Reading a minibinder's interface with tryptophan--tRNA ligase

The surface this binder covers on tryptophan--tRNA ligase from Bacillota is a broad patchwork of helices, loops and short strands. It offers exposed backbone for hydrogen bonding, hydrophobic side chains to lean on, and scattered charges. The minibinder, 71 residues long, meets it mostly with strands.

Target sequence: MQQLGSQGKDINTYGFLGYPVLMAADIMLYKATCVPVGEDQAAHLELTREMVRRFNYLYKKEIFPEPQAVYSKAKILPGIDGRKMSKSYGNAIAFGAAPEEMKDRVRLMVTDPQRIKRTDKGNPDVCTVFTFHKVFNTENSEDIACQCRAAEIGCVQCKNCLAERMNALLADIHIRREELKNKPNYVREVLEFGAERARKVAAANMEEIRSAMNVL

Starting binder sequence: MKKYVFKVPRSPDDPDDYVTFLVEEDDDGDVALYVADADDDDVEVFLANPGGDYTPYLVIVNGRNVLFHFR

Predicted complex (target, then binder):
């Protein structure tokens, strides 16, 4: 097993070449079978898969599973004004926003600028609201697109539909946030307990890895 | 600022039975991970390596190890 250097933490990792090695080491350490990645990390995951295959071949044992990627269903989401999401533009939507705040933010989303009247046919391909429908209302998004192009759904109704779907998806998060917001000691204890459990998983895996390497 | 939505299958062979994970990365590089629509005990989330320059999340979904690795 390649030892990871900890000295890069103060300099934002070991530069460009150091991060792929850190990512691979963590994937292998936890024997991850699944790694959610952005498309820009696909090469890092493929490097890890090659390292897994080489390790297992060298030591004649199936120690590590090959990790499989899970890609995001969304490309980078825009802000409500259609620009890159940024605090400085004031155009962000937080997943932790309260349900009424979510509804208000969605209502402000820009739509097809060529659709002046409700009876005009819309173009979902230029619409920020439809970009979010593709992510948060995937199973209905084709129907929404068809209705938009046919002027069968108005932008107000389309926005209301999106907000309802986003709030439904996020409902448990809102409930948990309200329960925990005045319990910082409990939150700290949960984090410490979780970290200890993760260390135990890593330690058990390290014992197996060391044993496999000593056999060869 | 980035938002991601990951749908992680509970079983490798059933793409329609999944857990939804939401990820926010702000302009300062801080990351929040949310589990949406999870309603049972077969999803566990751990913050691995707290206090480091990066924070991988070890997630166990129906006994499978899932690693979220952000910068």
């Amino acid at each position: 097993m390649q030892q990871l250097g900890s000295q890069g933490k103060d300099i934002n990792t070991y530069g460009f070449l150091g991060y792929p090695v850190l990512m691979a080491a963590d994937i292998m350490l936890y024997k991850a079978t699944c790694v959610p990645v952005g498309e820009d990390q696909a090469a890092h995951l493929e490097l890890t898969r090659e390292m897994v295959r080489r390790f297992n071949y060298l030591y004649k044992k199936e120690i590590f599973p090959e990790p499989q990627a899970v890609y995001s269903k969304a490309k980078i989401l825009p802000g409500i004004d259609g620009r890159k999401m940024s605090k400085s533009y004031g155009n962000a939507i937080a997943f932790g926003a309260a349900p009424e705040e979510m509804k208000d933010r969605v209502r402000l989303m820009v739509t097809d600028p060529q659709r002046i009247k409700r009876t005009d046919k819309g173009n979902p391909d230029v619409c920020t609201v439809f970009t979010f429908h593709k992510v948060f209302n995937t199973e209905n998004s084709e129907d929404i697109a068809c209705q938009c192009r046919a002027a069968e759904i108005g932008c107000v109704q389309c926005k209301n539909c999106l907000a309802e779907r986003m709030n439904a998806l996020l409902a448990d998060i809102h409930i948990r946030r309200e329960e925990l917001k005045n319990k910082p000691n409990y939150v700290r204890e949960v984090l410490e307990f979780g970290a200890e459990r993760a260390r135990k998983v890593a330690a058990a895996n390290m014992e197996e890895i060391r044993s496999a390497m000593n056999v060869l | 600022m980035k938002k991601y939505v990951f749908k992680v299958p509970r079983s490798p062979d059933d793409p329609d039975d999944y857990v939804t994970f939401l990820v926010e990365e702000d302009d300062d590089g801080d990351v929040a991970l949310y589990v949406a629509d999870a309603d049972d005990d077969d999803v566990e989330v751990f913050l691995a390596n707290p206090g480091g320059d990066y924070t991988p999340y070890l997630v166990i979904v129906n006994g499978r190890n899932v690693l979220f690795h952000f910068r």

All structures and outcomes here are computed predictions about the interface, not measurements. Each variant makes one edit to the binder and is ranked against the current lead, which at first is the starting design.

Q: Does Asp26Ser tend to improve or spoil binding to the target?

A: It seems to do neither in the prediction. Binder Asp26, in the second strand, only grazes target Lys87, and serine makes no lasting contact. The charge appears dispensable, and the edit is not kept.

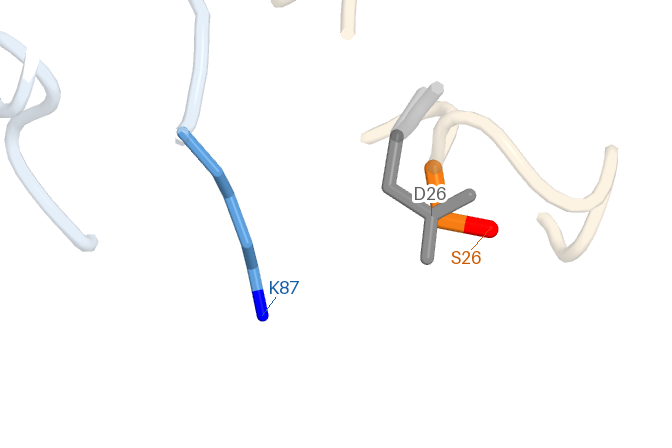
Asp26Ser near target Lys87, with the old side chain in gray, the new one in orange and the target in blue. Dashes in these pictures mark polar contacts in a single prediction; the text follows the consensus of the predictions, so the two can differ.

Q: Is this binder improved by Glu44Asp?

A: It appears not; predicted binding hardly changes. Binder Glu44, in the fourth strand, forms a salt bridge with target Arg197. Aspartate keeps the charge but is one carbon shorter, and the bridge disappears. That pairing probably contributes little, although a new backbone hydrogen bond between binder Lys3 and target Leu77 could mask a loss. Glu44 stays.

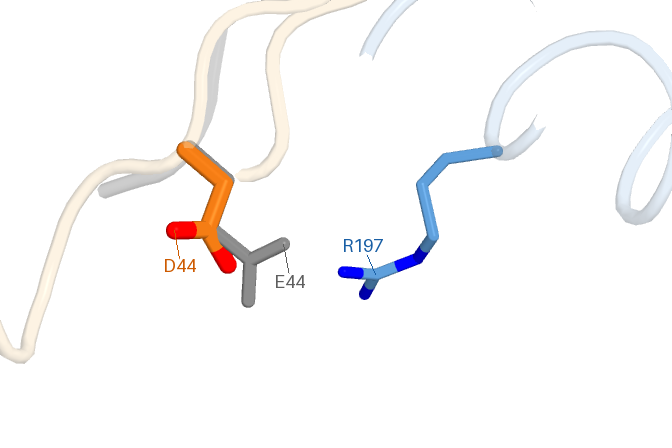
Glu44Asp beside target Arg197.

Q: How does the His69Tyr variant bind compared with the current lead?

A: It is predicted to bind more weakly. Binder His69, in the sixth strand, hydrogen bonds to target Tyr19 and Asp26 through its side chain, and to target Tyr19 and Gln41 through its backbone. Tyrosine still rests against target Tyr19, Met23 and Asp26 but makes none of those bonds. The larger ring likely cannot reproduce histidine's polar geometry, so His69 stays.

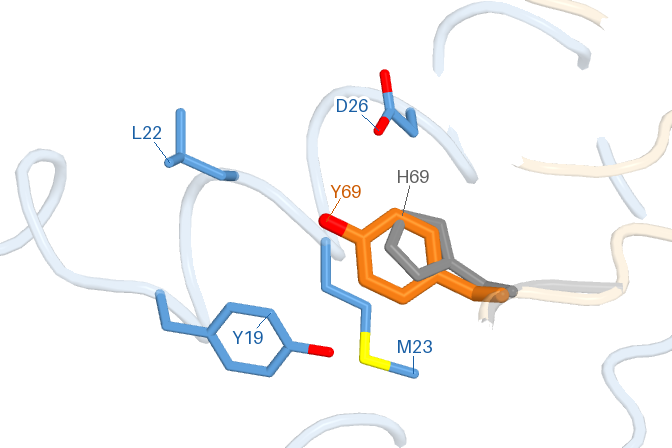
His69Tyr among target Tyr19, Leu22, Met23 and Asp26.

Q: What would you expect from Pro56Leu?

A: Expect stronger binding, probably. Binder Pro56, in the fifth strand, scarcely reaches target Asp26, whereas leucine lies against both Asp26 and Tyr30 of that target helix. Among other shifts, binder Phe46 gains contact with target Phe193. Proline has a constrained backbone and no amide hydrogen, which suits strands poorly, so its removal may matter more than the added contacts. This variant becomes the current lead.

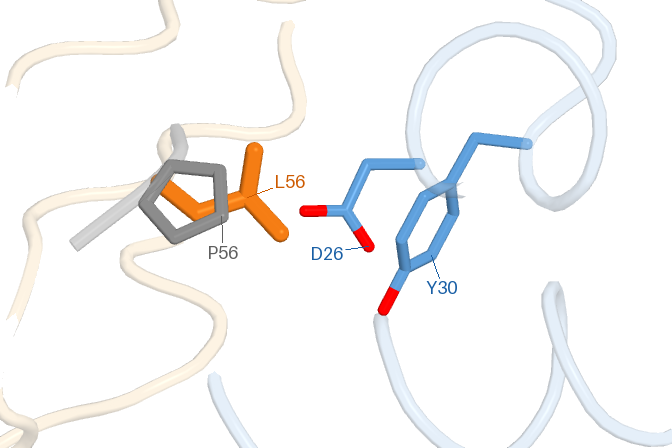
Pro56Leu beside target Asp26 and Tyr30.

Q: Does Leu56Ile improve complementarity at the interface?

A: No, modelled binding is about the same. Isoleucine, branched closer to the backbone, keeps the contact with target Asp26 but gives up target Tyr30, and binder Tyr54 loses its hydrogen bond to target Asp26. Leucine's exact shape seems unnecessary, though it remains in the current lead.

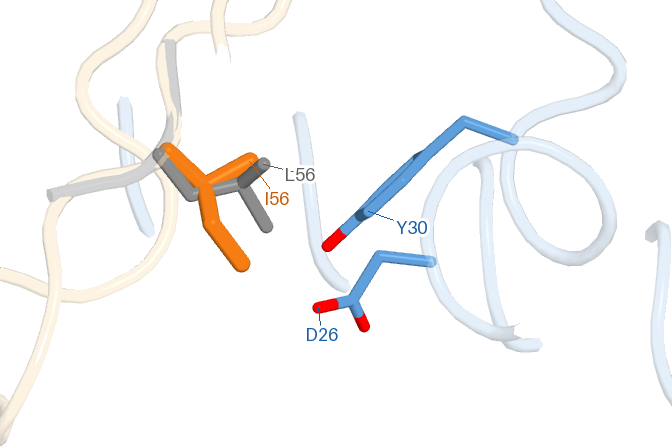
Leu56Ile beside target Asp26 and Tyr30.

Q: Does Arg64Ser undermine what the current lead already does well?

A: No, it is predicted to keep pace. Binder Arg64, in the sixth strand, only brushes target Thr33 and Cys34, and serine still brushes Thr33. The long, positive side chain apparently does little for the interface. The edit is not carried forward.

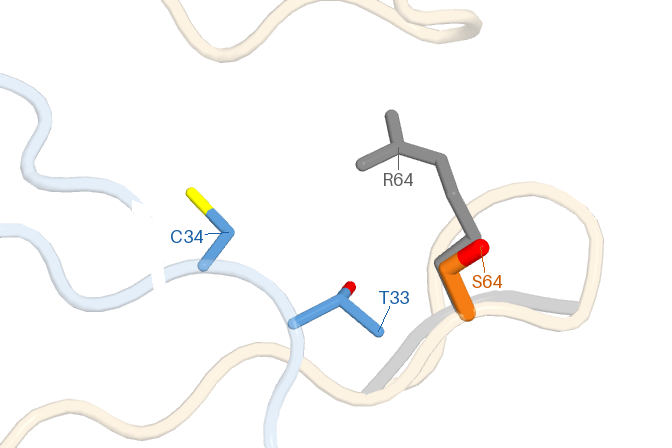
Arg64Ser near target Thr33 and Cys34.

Q: Would Leu56Ala tend to help or harm binding?

A: The prediction suggests neither. Alanine is too short to maintain leucine's contacts with target Asp26 and Tyr30. Meanwhile binder Tyr54 settles against target Asp26, and binder His69 regains a backbone hydrogen bond to target Gln41. Since alanine, isoleucine and leucine rank alike, the earlier gain plausibly comes from taking proline out of the strand. Leu56 stays.

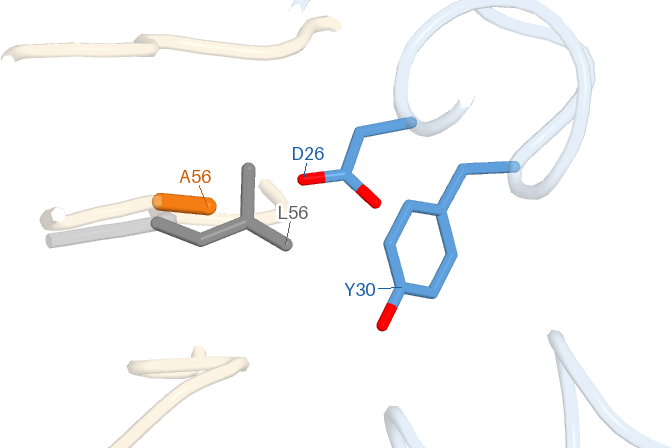
Leu56Ala beside target Asp26 and Tyr30.

Q: Is the binder improved by Ala36Leu?

A: It appears not; computed binding stays level. Binder Ala36 sits in a loop against target Leu169, and leucine instead meets Leu170 and Ile173 on the same target helix. Elsewhere, contacts slip, including that of binder Val5 with target Phe136. This looks like an even trade of hydrophobic contacts, and Ala36 is retained.

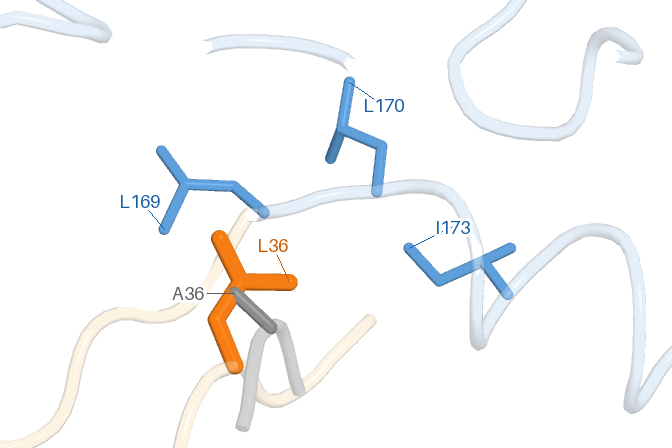
Ala36Leu beside target Leu169, Leu170 and Ile173.

Q: How does the Val23Met variant compare with the current lead?

A: It is predicted to bind about equally well. At this second-strand position, valine and the longer methionine both just skim target Phe95. New contacts appear elsewhere, including a salt bridge from binder Asp39 to target Arg176, but bring no clear advantage. Val23 stays.

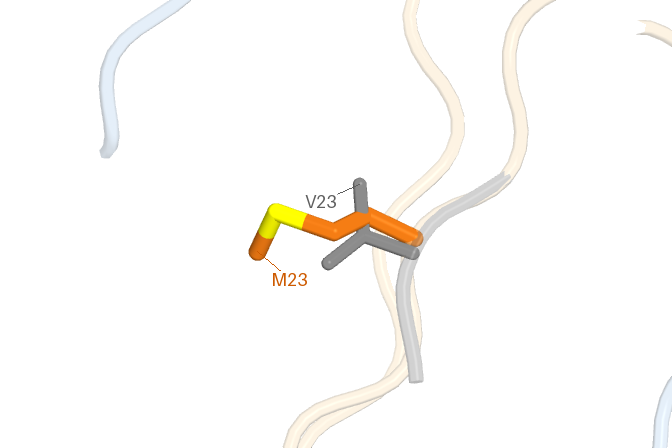
Val23Met, with no target residue close enough to be drawn.

Q: What would you expect if Tyr4Phe were applied?

A: Expect roughly unchanged binding. In the current lead, binder Tyr4 of the first strand lies against target Lys75 and Ile76, and phenylalanine does the same. The ring seems to supply the contact without help from the hydroxyl. The edit is not kept.

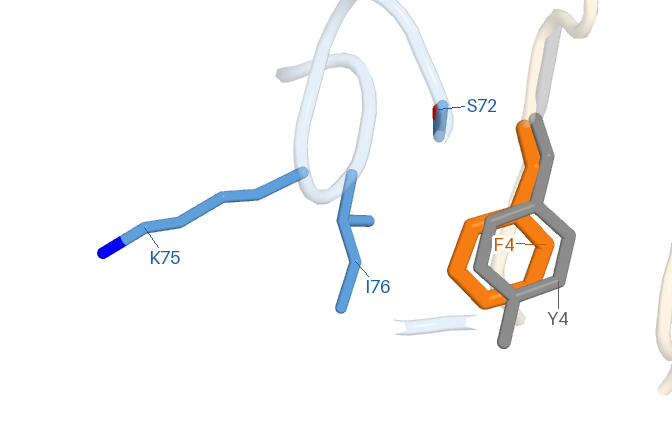
Tyr4Phe near target Ser72, Lys75 and Ile76.

Q: Does Asn65Tyr improve the fit to the target?

A: No, predicted binding is essentially unchanged. The side chain of binder Asn65, in the sixth strand, hydrogen bonds to the backbone of target Tyr30. Tyrosine exchanges that bond for contact with target Val201, while its backbone still bonds to target Thr33 and now also to Cys34. Backbone pairing available to either residue may explain the tolerance. Asn65 stays.

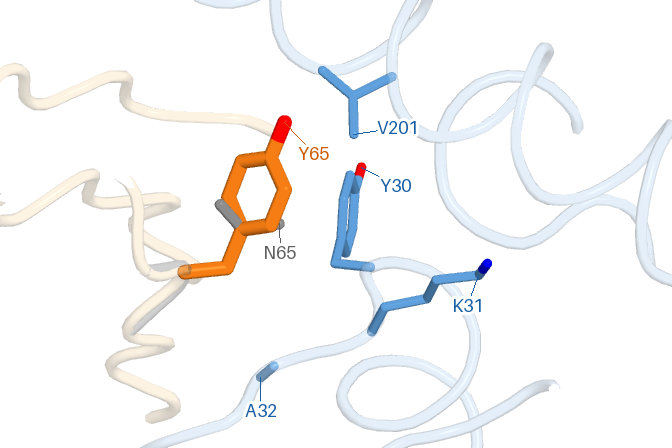
Asn65Tyr among target Tyr30, Lys31, Ala32 and Val201.

Q: Does Pro15Asp undermine the current lead?

A: No, it holds level in the prediction. Neither proline nor aspartate keeps up any contact with the target from this binder loop, which probably explains why added charge and backbone freedom matter so little. The current lead is unchanged.

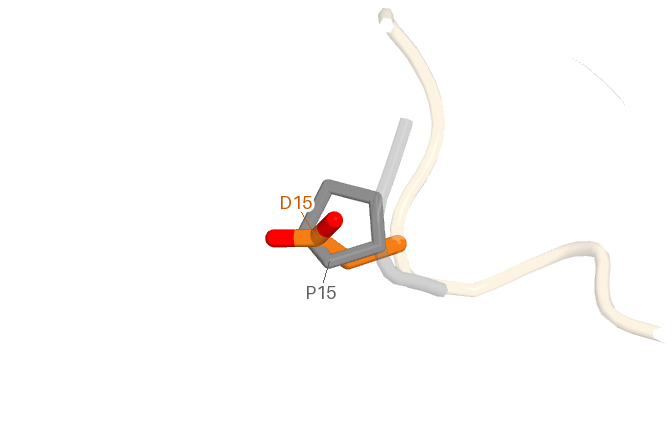
Pro15Asp, with no target residue near enough to be shown.

Q: Does Lys3Gln tend to improve or spoil binding?

A: It is predicted to do neither. Binder Lys3, in the first strand, nestles among target Leu77, Met85, Ile93 and Phe95, and hydrogen bonds to the backbones of Leu77 and Ile93. Glutamine keeps those bonds and all of that packing except against Ile93. A long side chain with a hydrogen bond donor seems sufficient, charged or not. Lys3 stays.

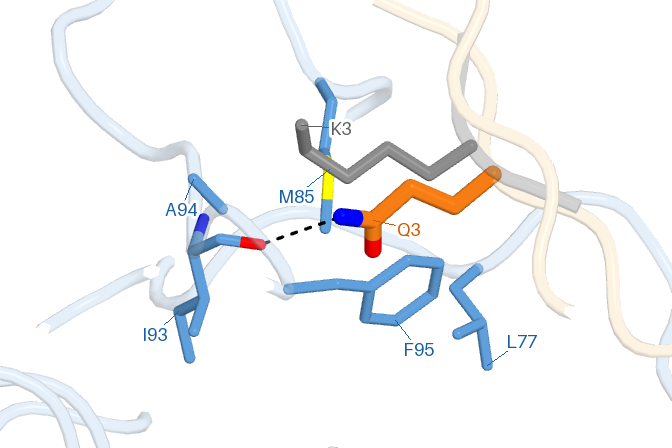
Lys3Gln among target Leu77, Met85, Ile93, Ala94 and Phe95.

Q: Is the binder improved by Lys7Glu?

A: It appears so; predicted binding strengthens. In the current lead, binder Lys7 of the first strand hydrogen bonds to target Thr138 and the backbone of target Val135. Glutamate instead lies along target Lys73 and forms a salt bridge with it. Binder Val5 also gains contact with that lysine, while binder Lys3 loses its backbone bond to target Leu77. Replacing a like charge with an opposite one near target Lys73 is the likely benefit. This variant, carrying Leu56 and Glu7, becomes the current lead.

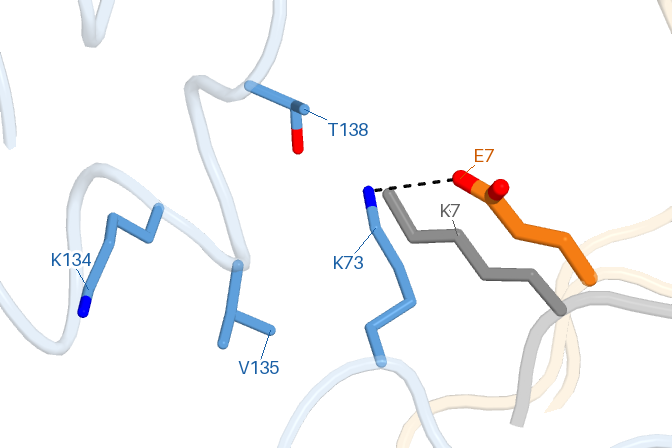
Lys7Glu among target Lys73, Lys134, Val135 and Thr138.

Q: How does the Leu56Pro variant bind compared with the current lead?

A: It is predicted to bind more weakly. Leucine's contacts with target Asp26 and Tyr30 shrink to a glancing touch on Asp26. Binder Phe46 also leaves target Phe193, and binder Tyr34 loses a hydrogen bond to target Arg177, though other contacts form. Because alanine is tolerated without leucine's contacts, proline's effect on the strand is the likelier cause. Leu56 stays.

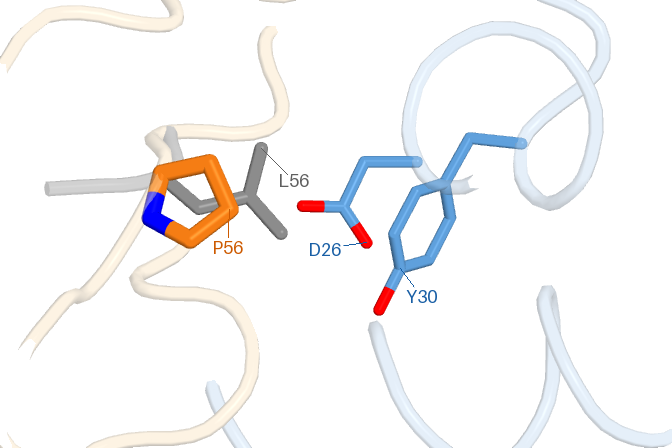
Leu56Pro beside target Asp26 and Tyr30.

The best design of the series combines Pro56Leu and Lys7Glu, and its predicted binding ranks far above that of the start.

Final binder sequence: MKKYVFEVPRSPDDPDDYVTFLVEEDDDGDVALYVADADDDDVEVFLANPGGDYTLYLVIVNGRNVLFHFR

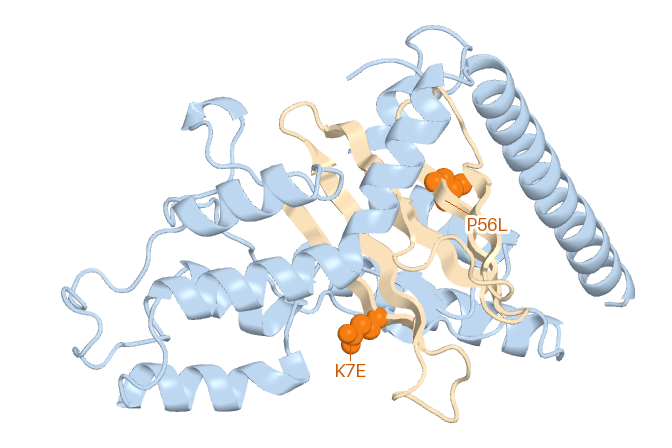
The whole final complex, with the target in pale blue, the binder in pale orange and the side chains that differ from the start as orange spheres.

The predictions favor a binder that lays its first and sixth strands along exposed target backbone, with binder Val5 bonding to target Ser72 and Lys73, and binder Asn65 and Leu67 to target Thr33 and Cys34. Hydrophobic side chains fill out the modelled interface: binder Phe6, Val66 and Phe68 around target Pro36, binder Leu22 and Tyr34 on target Phe95, and binder Leu58 and Leu67 on target Tyr30. No variant tests these hydrophobic positions, so their importance is inferred from contacts alone.

Among the edited binder positions, the predictions favor glutamate at 7 to pair with target Lys73, histidine at 69 to hydrogen bond with target Tyr19 and Asp26, and leucine, isoleucine or alanine at 56. They are indifferent to the edits tried at 3, 4, 15, 23, 26, 36, 44, 64 and 65. They argue against lysine at 7, tyrosine at 69 and proline in the strand at 56.